# Interface mutations in a minibinder against a cold-shock protein

The target was a cold-shock protein from Pseudomonadota, possibly a single domain of the full protein. Its binding site lay mainly on β-strands and combined hydrophobic, polar and acidic side chains.

Target sequence: MAVVAKCIITNSEEGRGAFAIRADTDENVYFPMGITEALGLEEFEEVEAILIKNDRPDPAWKAIRARRMGTDEENDIDD

The starting minibinder, 66 residues long: QRLISEETARILIGIYLNAARRYYFLGGGEADRENIRNLDGAVSDIRQEQPELFDEVLNDWLEENR

The binder met this site with two helices and an N-terminal loop. Helix 1 lay against target I8, I21 and F44, while helix 2 ran from target N28 and D58, past T10, to E43. Each candidate was compared with its parent, the best design up to that point. All structures and binding effects described here were computed, and none was measured.

## E to A at position 34 and E to R at position 49

The first candidate combined E to A at position 34 with E to R at position 49, and it ranked better than the starting design. On helix 2, binder E34 had pressed against target N28 and the similarly charged D58, which alanine only grazed. Binder E49 had lacked a stable partner, whereas arginine formed a salt bridge with target E43. Both mutations plausibly suited the acidic surface, though their contributions could not be separated. This candidate became the parent.

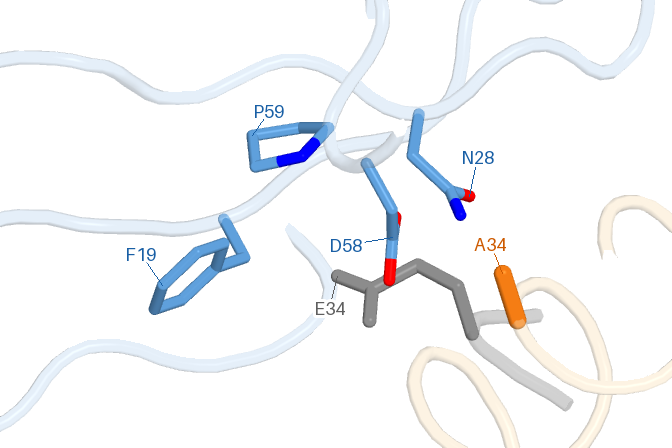
E to A at position 34 near target F19, N28, D58 and P59, with the old side chain gray, the new one orange and target residues blue. Each close-up shows one of several predicted models, with close polar atoms joined by dashes; the text follows the consensus of the predictions, so the two can differ.

## D to R at position 45

Changing D to R at position 45 left the ranking about the same. The helix 2 aspartate had touched target F44 and sat near the negative charge of E43. Arginine made a salt bridge with E43 and a hydrogen bond to the target T10 backbone. These contacts looked favorable and did not explain the absence of a gain. The parent was retained.

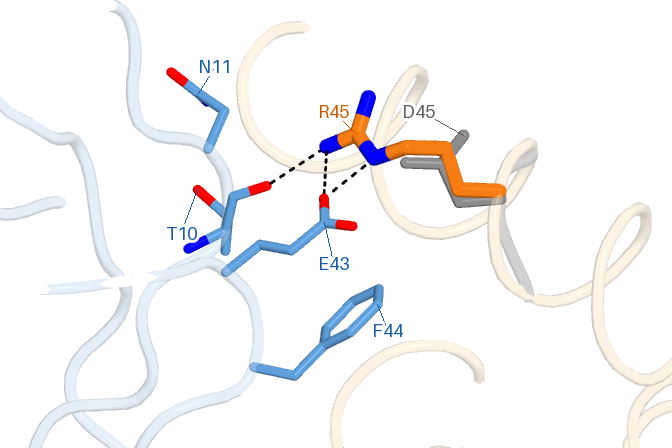
D to R at position 45, with target T10, N11, E43 and F44.

## N to V at position 35

The mutation of N to V at position 35 was predicted to boost binding greatly. On helix 2, asparagine had hydrogen-bonded to target N28 and the backbone of D26. Valine gave up those bonds and rested on target I21. A compact hydrophobic contact was probably worth more here than polar bonds formed in competition with water. V35 was carried forward.

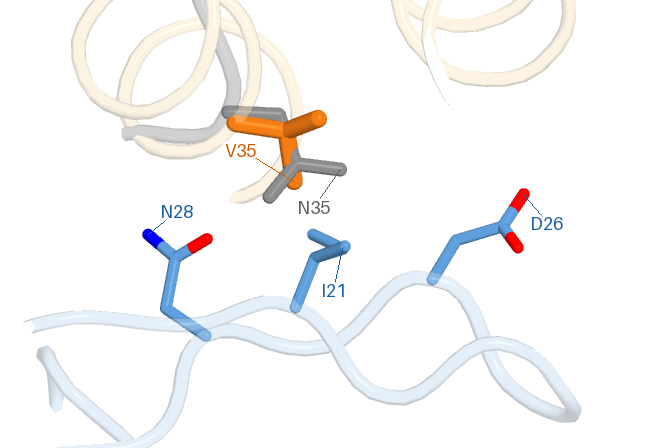
N to V at position 35, beside target I21, D26 and N28.

## R to M at position 37

Mutating R to M at position 37 was predicted to be harmless but brought no gain. The helix 2 arginine had formed a salt bridge with target D58, and methionine found no lasting contact. The bridge therefore seemed to contribute little, as is common for ion pairs exposed to water. The parent kept R37.

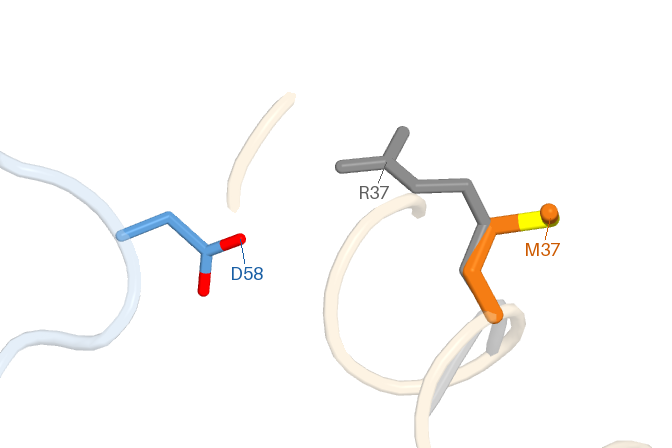
R to M at position 37, with target D58.

## V to Y at position 35

With V to Y at position 35, the candidate ranked far worse. Tyrosine still touched target I21, extended to D26 and N28, and hydrogen-bonded to the D26 backbone. However, binder A34 lost its contacts with target N28 and D58, and binder N38 no longer packed against target T10. The ring was probably too large to let its neighbors settle.

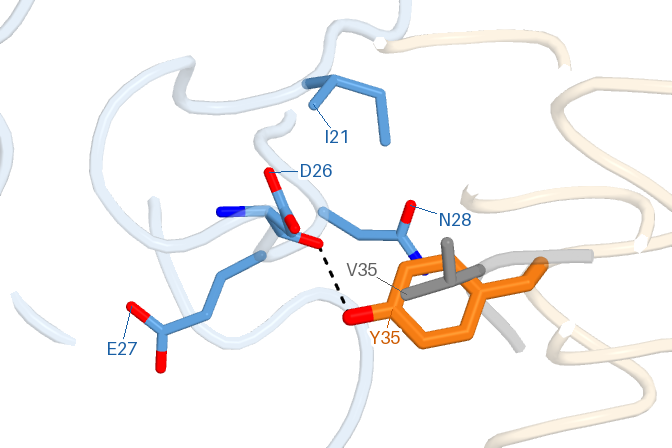
V to Y at position 35, among target I21, D26, E27 and N28.

## N to Y at position 38 and R to F at position 49

Together, N to Y at position 38 and R to F at position 49 were predicted to weaken binding severely. From helix 2, binder N38 had hydrogen-bonded to target T10, N28 and the backbone of A20. Tyrosine instead lay against target N28 and D58, bonding to the latter. Phenylalanine at position 49 gave up the salt bridge with target E43. Either loss could have contributed.

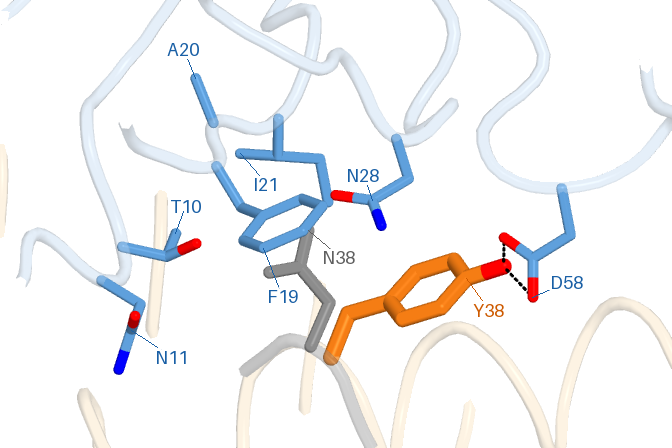
N to Y at position 38, with target residues including T10, A20, N28 and D58.

## I to A at position 4

The predicted effect of I to A at position 4 was positive. Both side chains touched target F44 from the N-terminal loop, but the surrounding contacts shifted: binder T8 now reached F44, while binder A42 and D45 no longer did. A smaller residue may have let the loop and helix 1 sit more comfortably around the ring. The new parent carried A4 alongside A34, V35 and R49.

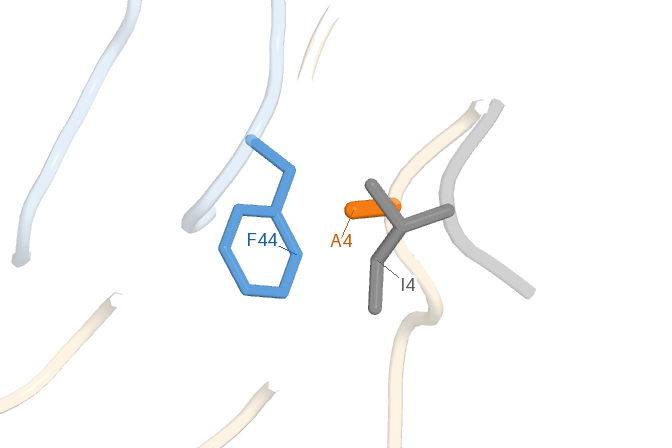
I to A at position 4, next to target F44.

## E to A at position 7 and A to V at position 42

A candidate pairing E to A at position 7 with A to V at position 42 ranked far worse. On helix 1, removing E7 eliminated a salt bridge with target K6, along with a possible repulsion from target E46. On helix 2, A42 had touched only target T10, whereas valine also reached E43 and F44. Binder T8, N38 and D45 each lost packing. Valine may have wedged the surfaces apart, but its effect was not isolated.

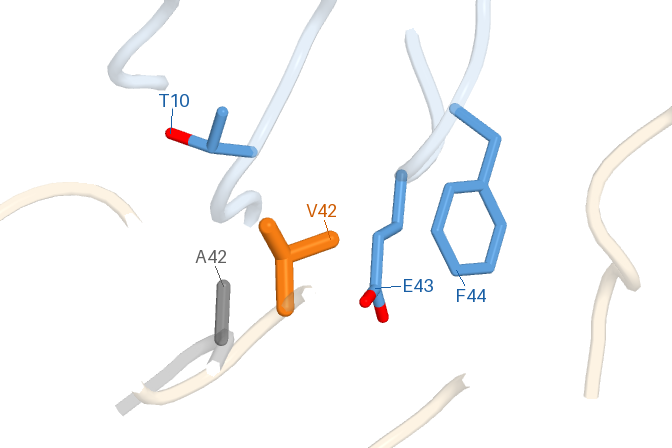
A to V at position 42, with target T10, E43 and F44.

## R to Q at position 2 and L to F at position 12

Combining R to Q at position 2 with L to F at position 12 was predicted to diminish binding. In the loop, R2 had contacted target E45 and the backbone of E43, while glutamine bonded to target E42 instead. On helix 1, phenylalanine kept leucine's contacts with target I8 and F44 and added T10 and I21. Yet binder T8 came away from target F44, and binder I11 from target I8. The ring may have displaced these neighbors, although the loop mutation could also have been responsible.

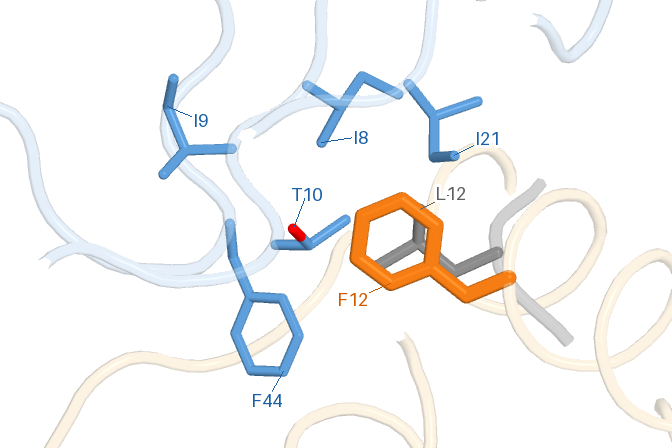
L to F at position 12, among target I8, I9, T10, I21 and F44.

## D to R at position 45 in the A4 parent

Repeated in the newer parent, D to R at position 45 had a neutral predicted effect. Arginine again replaced a like-charge pairing with a salt bridge to target E43 and bonded to the target T10 backbone. Binder R49 already engaged E43 in both parents, which may have left little for another positive charge to add. D45 stayed.

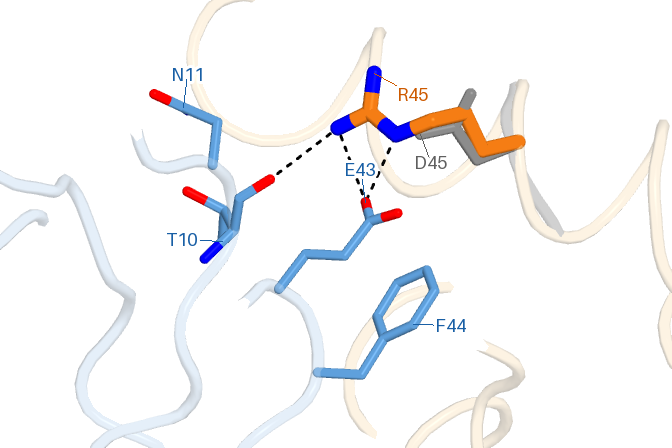
D to R at position 45, near target T10, N11, E43 and F44.

## N to H at position 38

The single mutation of N to H at position 38 was predicted to be very harmful. Histidine hydrogen-bonded to target N28 and D58 but lost asparagine's bonds to T10 and the A20 backbone. Binder A34 also lost its contacts, and binder V35 left target I21. The small amide apparently fitted this polar spot in a way that a ring could not, even one able to form hydrogen bonds.

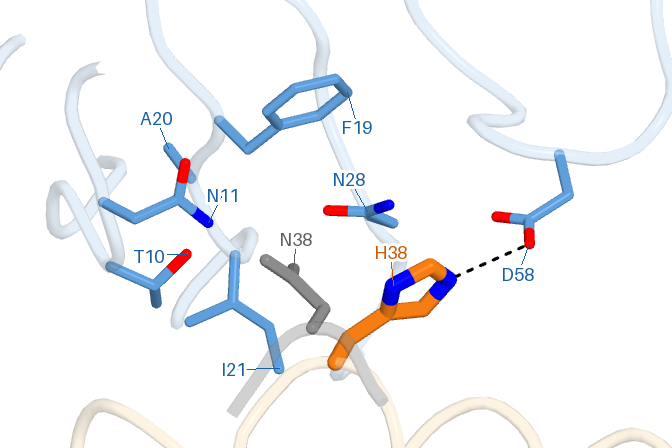
N to H at position 38, with target residues including T10, A20, N28 and D58.

## L to F at position 3 and N to G at position 38

The candidate with L to F at position 3 and N to G at position 38 ranked far worse. Loop position 3 only brushed target F44 with either side chain. Glycine, having no side chain, lost the hydrogen bonds of binder N38 and scarcely reached target T10 or N28. This made position 38 the likelier cause, though neither mutation was tested alone.

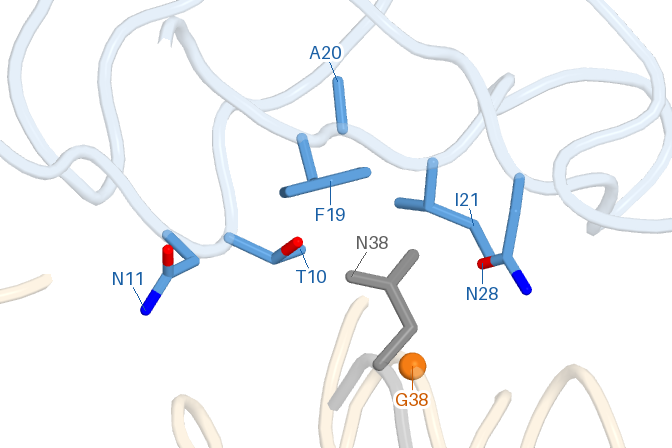
N to G at position 38, with target residues including T10, A20 and N28.

## L to W at position 39

For L to W at position 39, the predicted effect was strongly negative. The helix 2 leucine had rested on target T10 and I21, and tryptophan reached N28 as well. Meanwhile, binder V35 separated from target I21, and binder A34 from target N28 and D58. The bulky indole probably pushed this stretch of helix out of place.

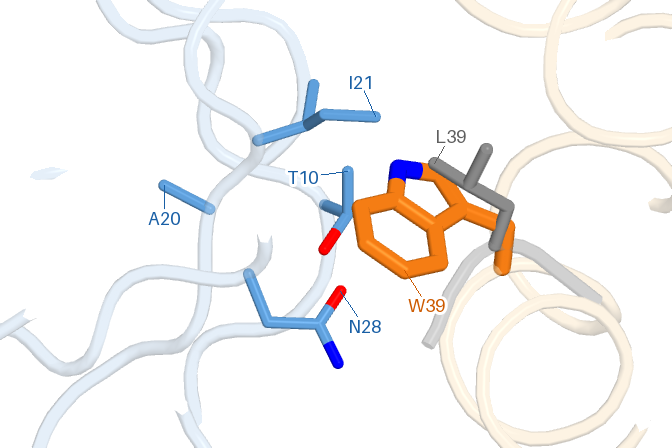
L to W at position 39, beside target T10, A20, I21 and N28.

## V to S at position 35

Changing V to S at position 35 was predicted to weaken binding. Serine traded the packing against target I21 for a hydrogen bond to target N28, while binder A34 lost its backbone bond to that residue. As with the original asparagine, a polar contact seemed a poor substitute for covering I21.

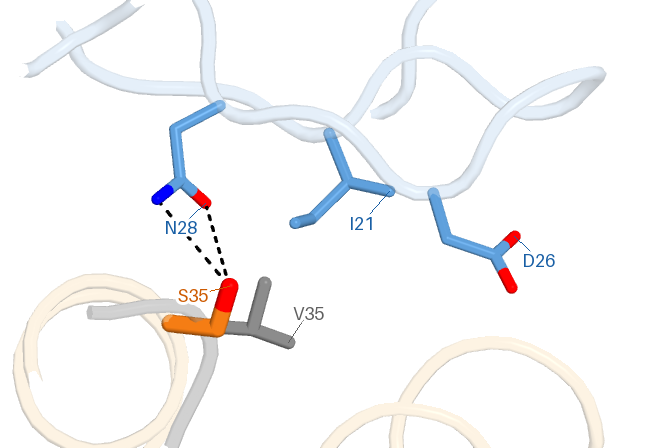
V to S at position 35, with target I21, D26 and N28.

## I to H at position 15

A candidate carrying I to H at position 15 ranked about level with the parent. On helix 1, histidine preserved isoleucine's contacts with target I21 and D26 and added hydrogen bonds to the target backbone at R22 and A23. The binder's own R22 gained a salt bridge with target D26, but binder V35 lost touch with target I21. Gains and losses may have cancelled, and the mutation was not kept.

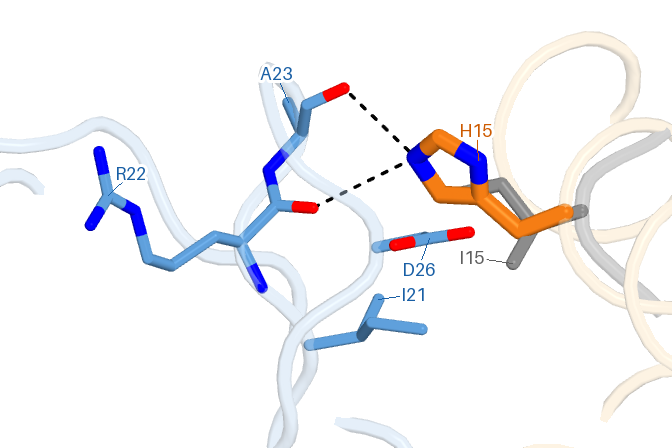
I to H at position 15, near target I21, R22, A23 and D26.

## A to Y at position 4 and N to Y at position 38

Introducing A to Y at position 4 together with N to Y at position 38 was predicted to diminish binding sharply. In the parent, A4 had touched target F44, and N38 had bonded to target T10, A20 and N28. The candidate could not be placed reliably on the target, so its contacts were unknown, as was each mutation's share of the loss.

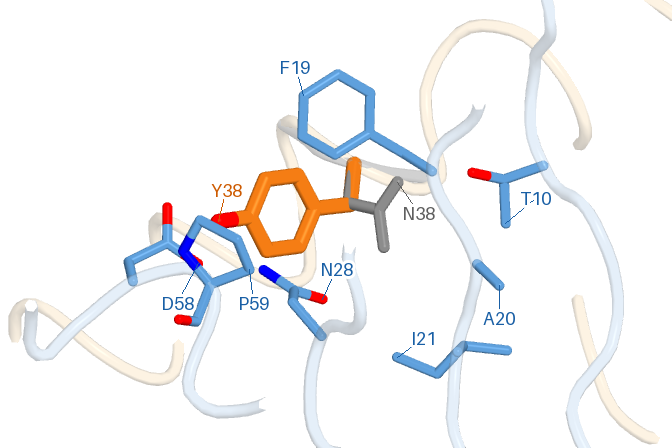
N to Y at position 38, with the candidate laid onto the parent's pose near target residues including T10, A20, N28 and D58.

## A to Y at position 4

On its own, A to Y at position 4 ranked far worse. Again no dependable binding pose emerged, so new contacts could not explain the result. Alanine had outranked isoleucine here and now far outranked tyrosine, suggesting that there was little room beside target F44.

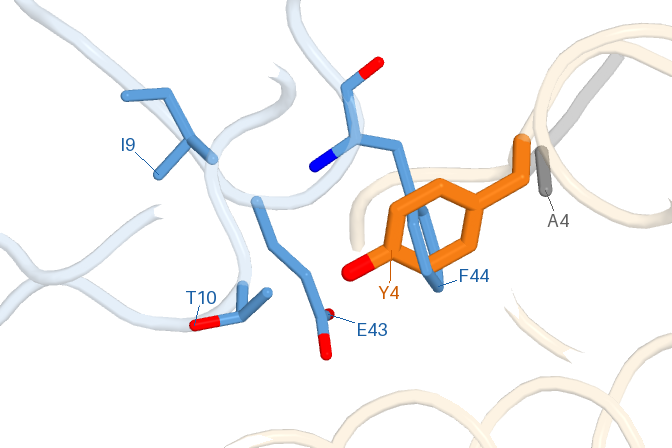
A to Y at position 4, with the candidate superimposed on the parent's pose beside target I9, T10, E43 and F44.

## I to Y at position 15

The mutation of I to Y at position 15 was predicted to leave binding about unchanged. Tyrosine retained the contacts with target I21 and D26 and extended to A23 and T25, hydrogen-bonding to their backbones. Binder R22 paired with target D26, but binder T8 lost target F44 and binder V35 lost target I21. The position appeared to accept larger residues without net benefit, and the parent kept I15.

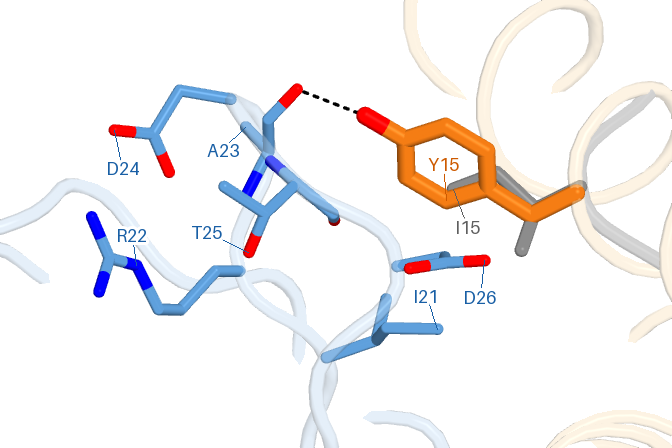
I to Y at position 15, alongside target residues I21 through D26.

## The final design and what the target favored

The best design overall was the parent established by I to A at position 4. It also carried E to A at position 34, N to V at position 35 and E to R at position 49. It ranked far better than the starting design, and its interface was predicted with confidence.

Final sequence: QRLASEETARILIGIYLNAARRYYFLGGGEADRAVIRNLDGAVSDIRQRQPELFDEVLNDWLEENR

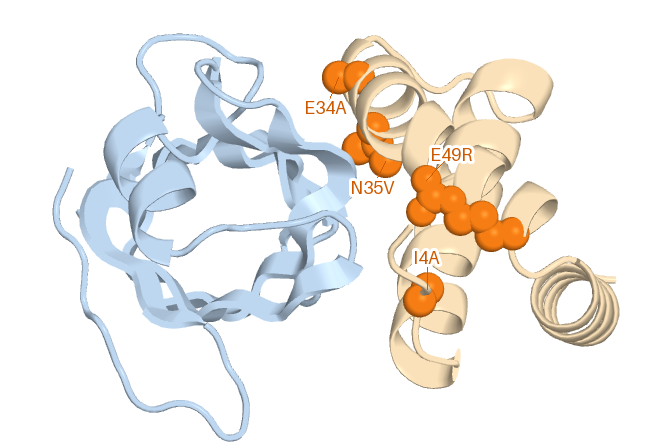
The whole final complex, with the target pale blue, the binder pale orange and the side chains that differ from the start as orange spheres.

The predictions favored modestly sized hydrophobic side chains over target I8, I21 and F44, supplied by binder A4, I11, L12, V35, L39 and I46. The clearest preferences were for alanine at position 4 and for valine at position 35, where both polar and aromatic alternatives ranked worse. Beside this patch they favored asparagine at binder position 38, whose amide linked target T10, N28 and the A20 backbone. Every candidate that replaced it ranked far worse.

The predicted role of charge was less uniform. Removing the binder's acid near target D58 while adding an arginine near target E43 was helpful as a pair, whereas the charge mutations at binder positions 37 and 45 made little difference.

Above all, the predictions argued against bulk where the surfaces already met closely. Large aromatic residues at binder positions 4, 35 and 39 were strongly disfavored, and enlarging positions 12 and 42 was suspect, though tested only alongside other mutations. Position 15 tolerated rings, but even there, added contacts brought no predicted gain when neighboring residues lost theirs.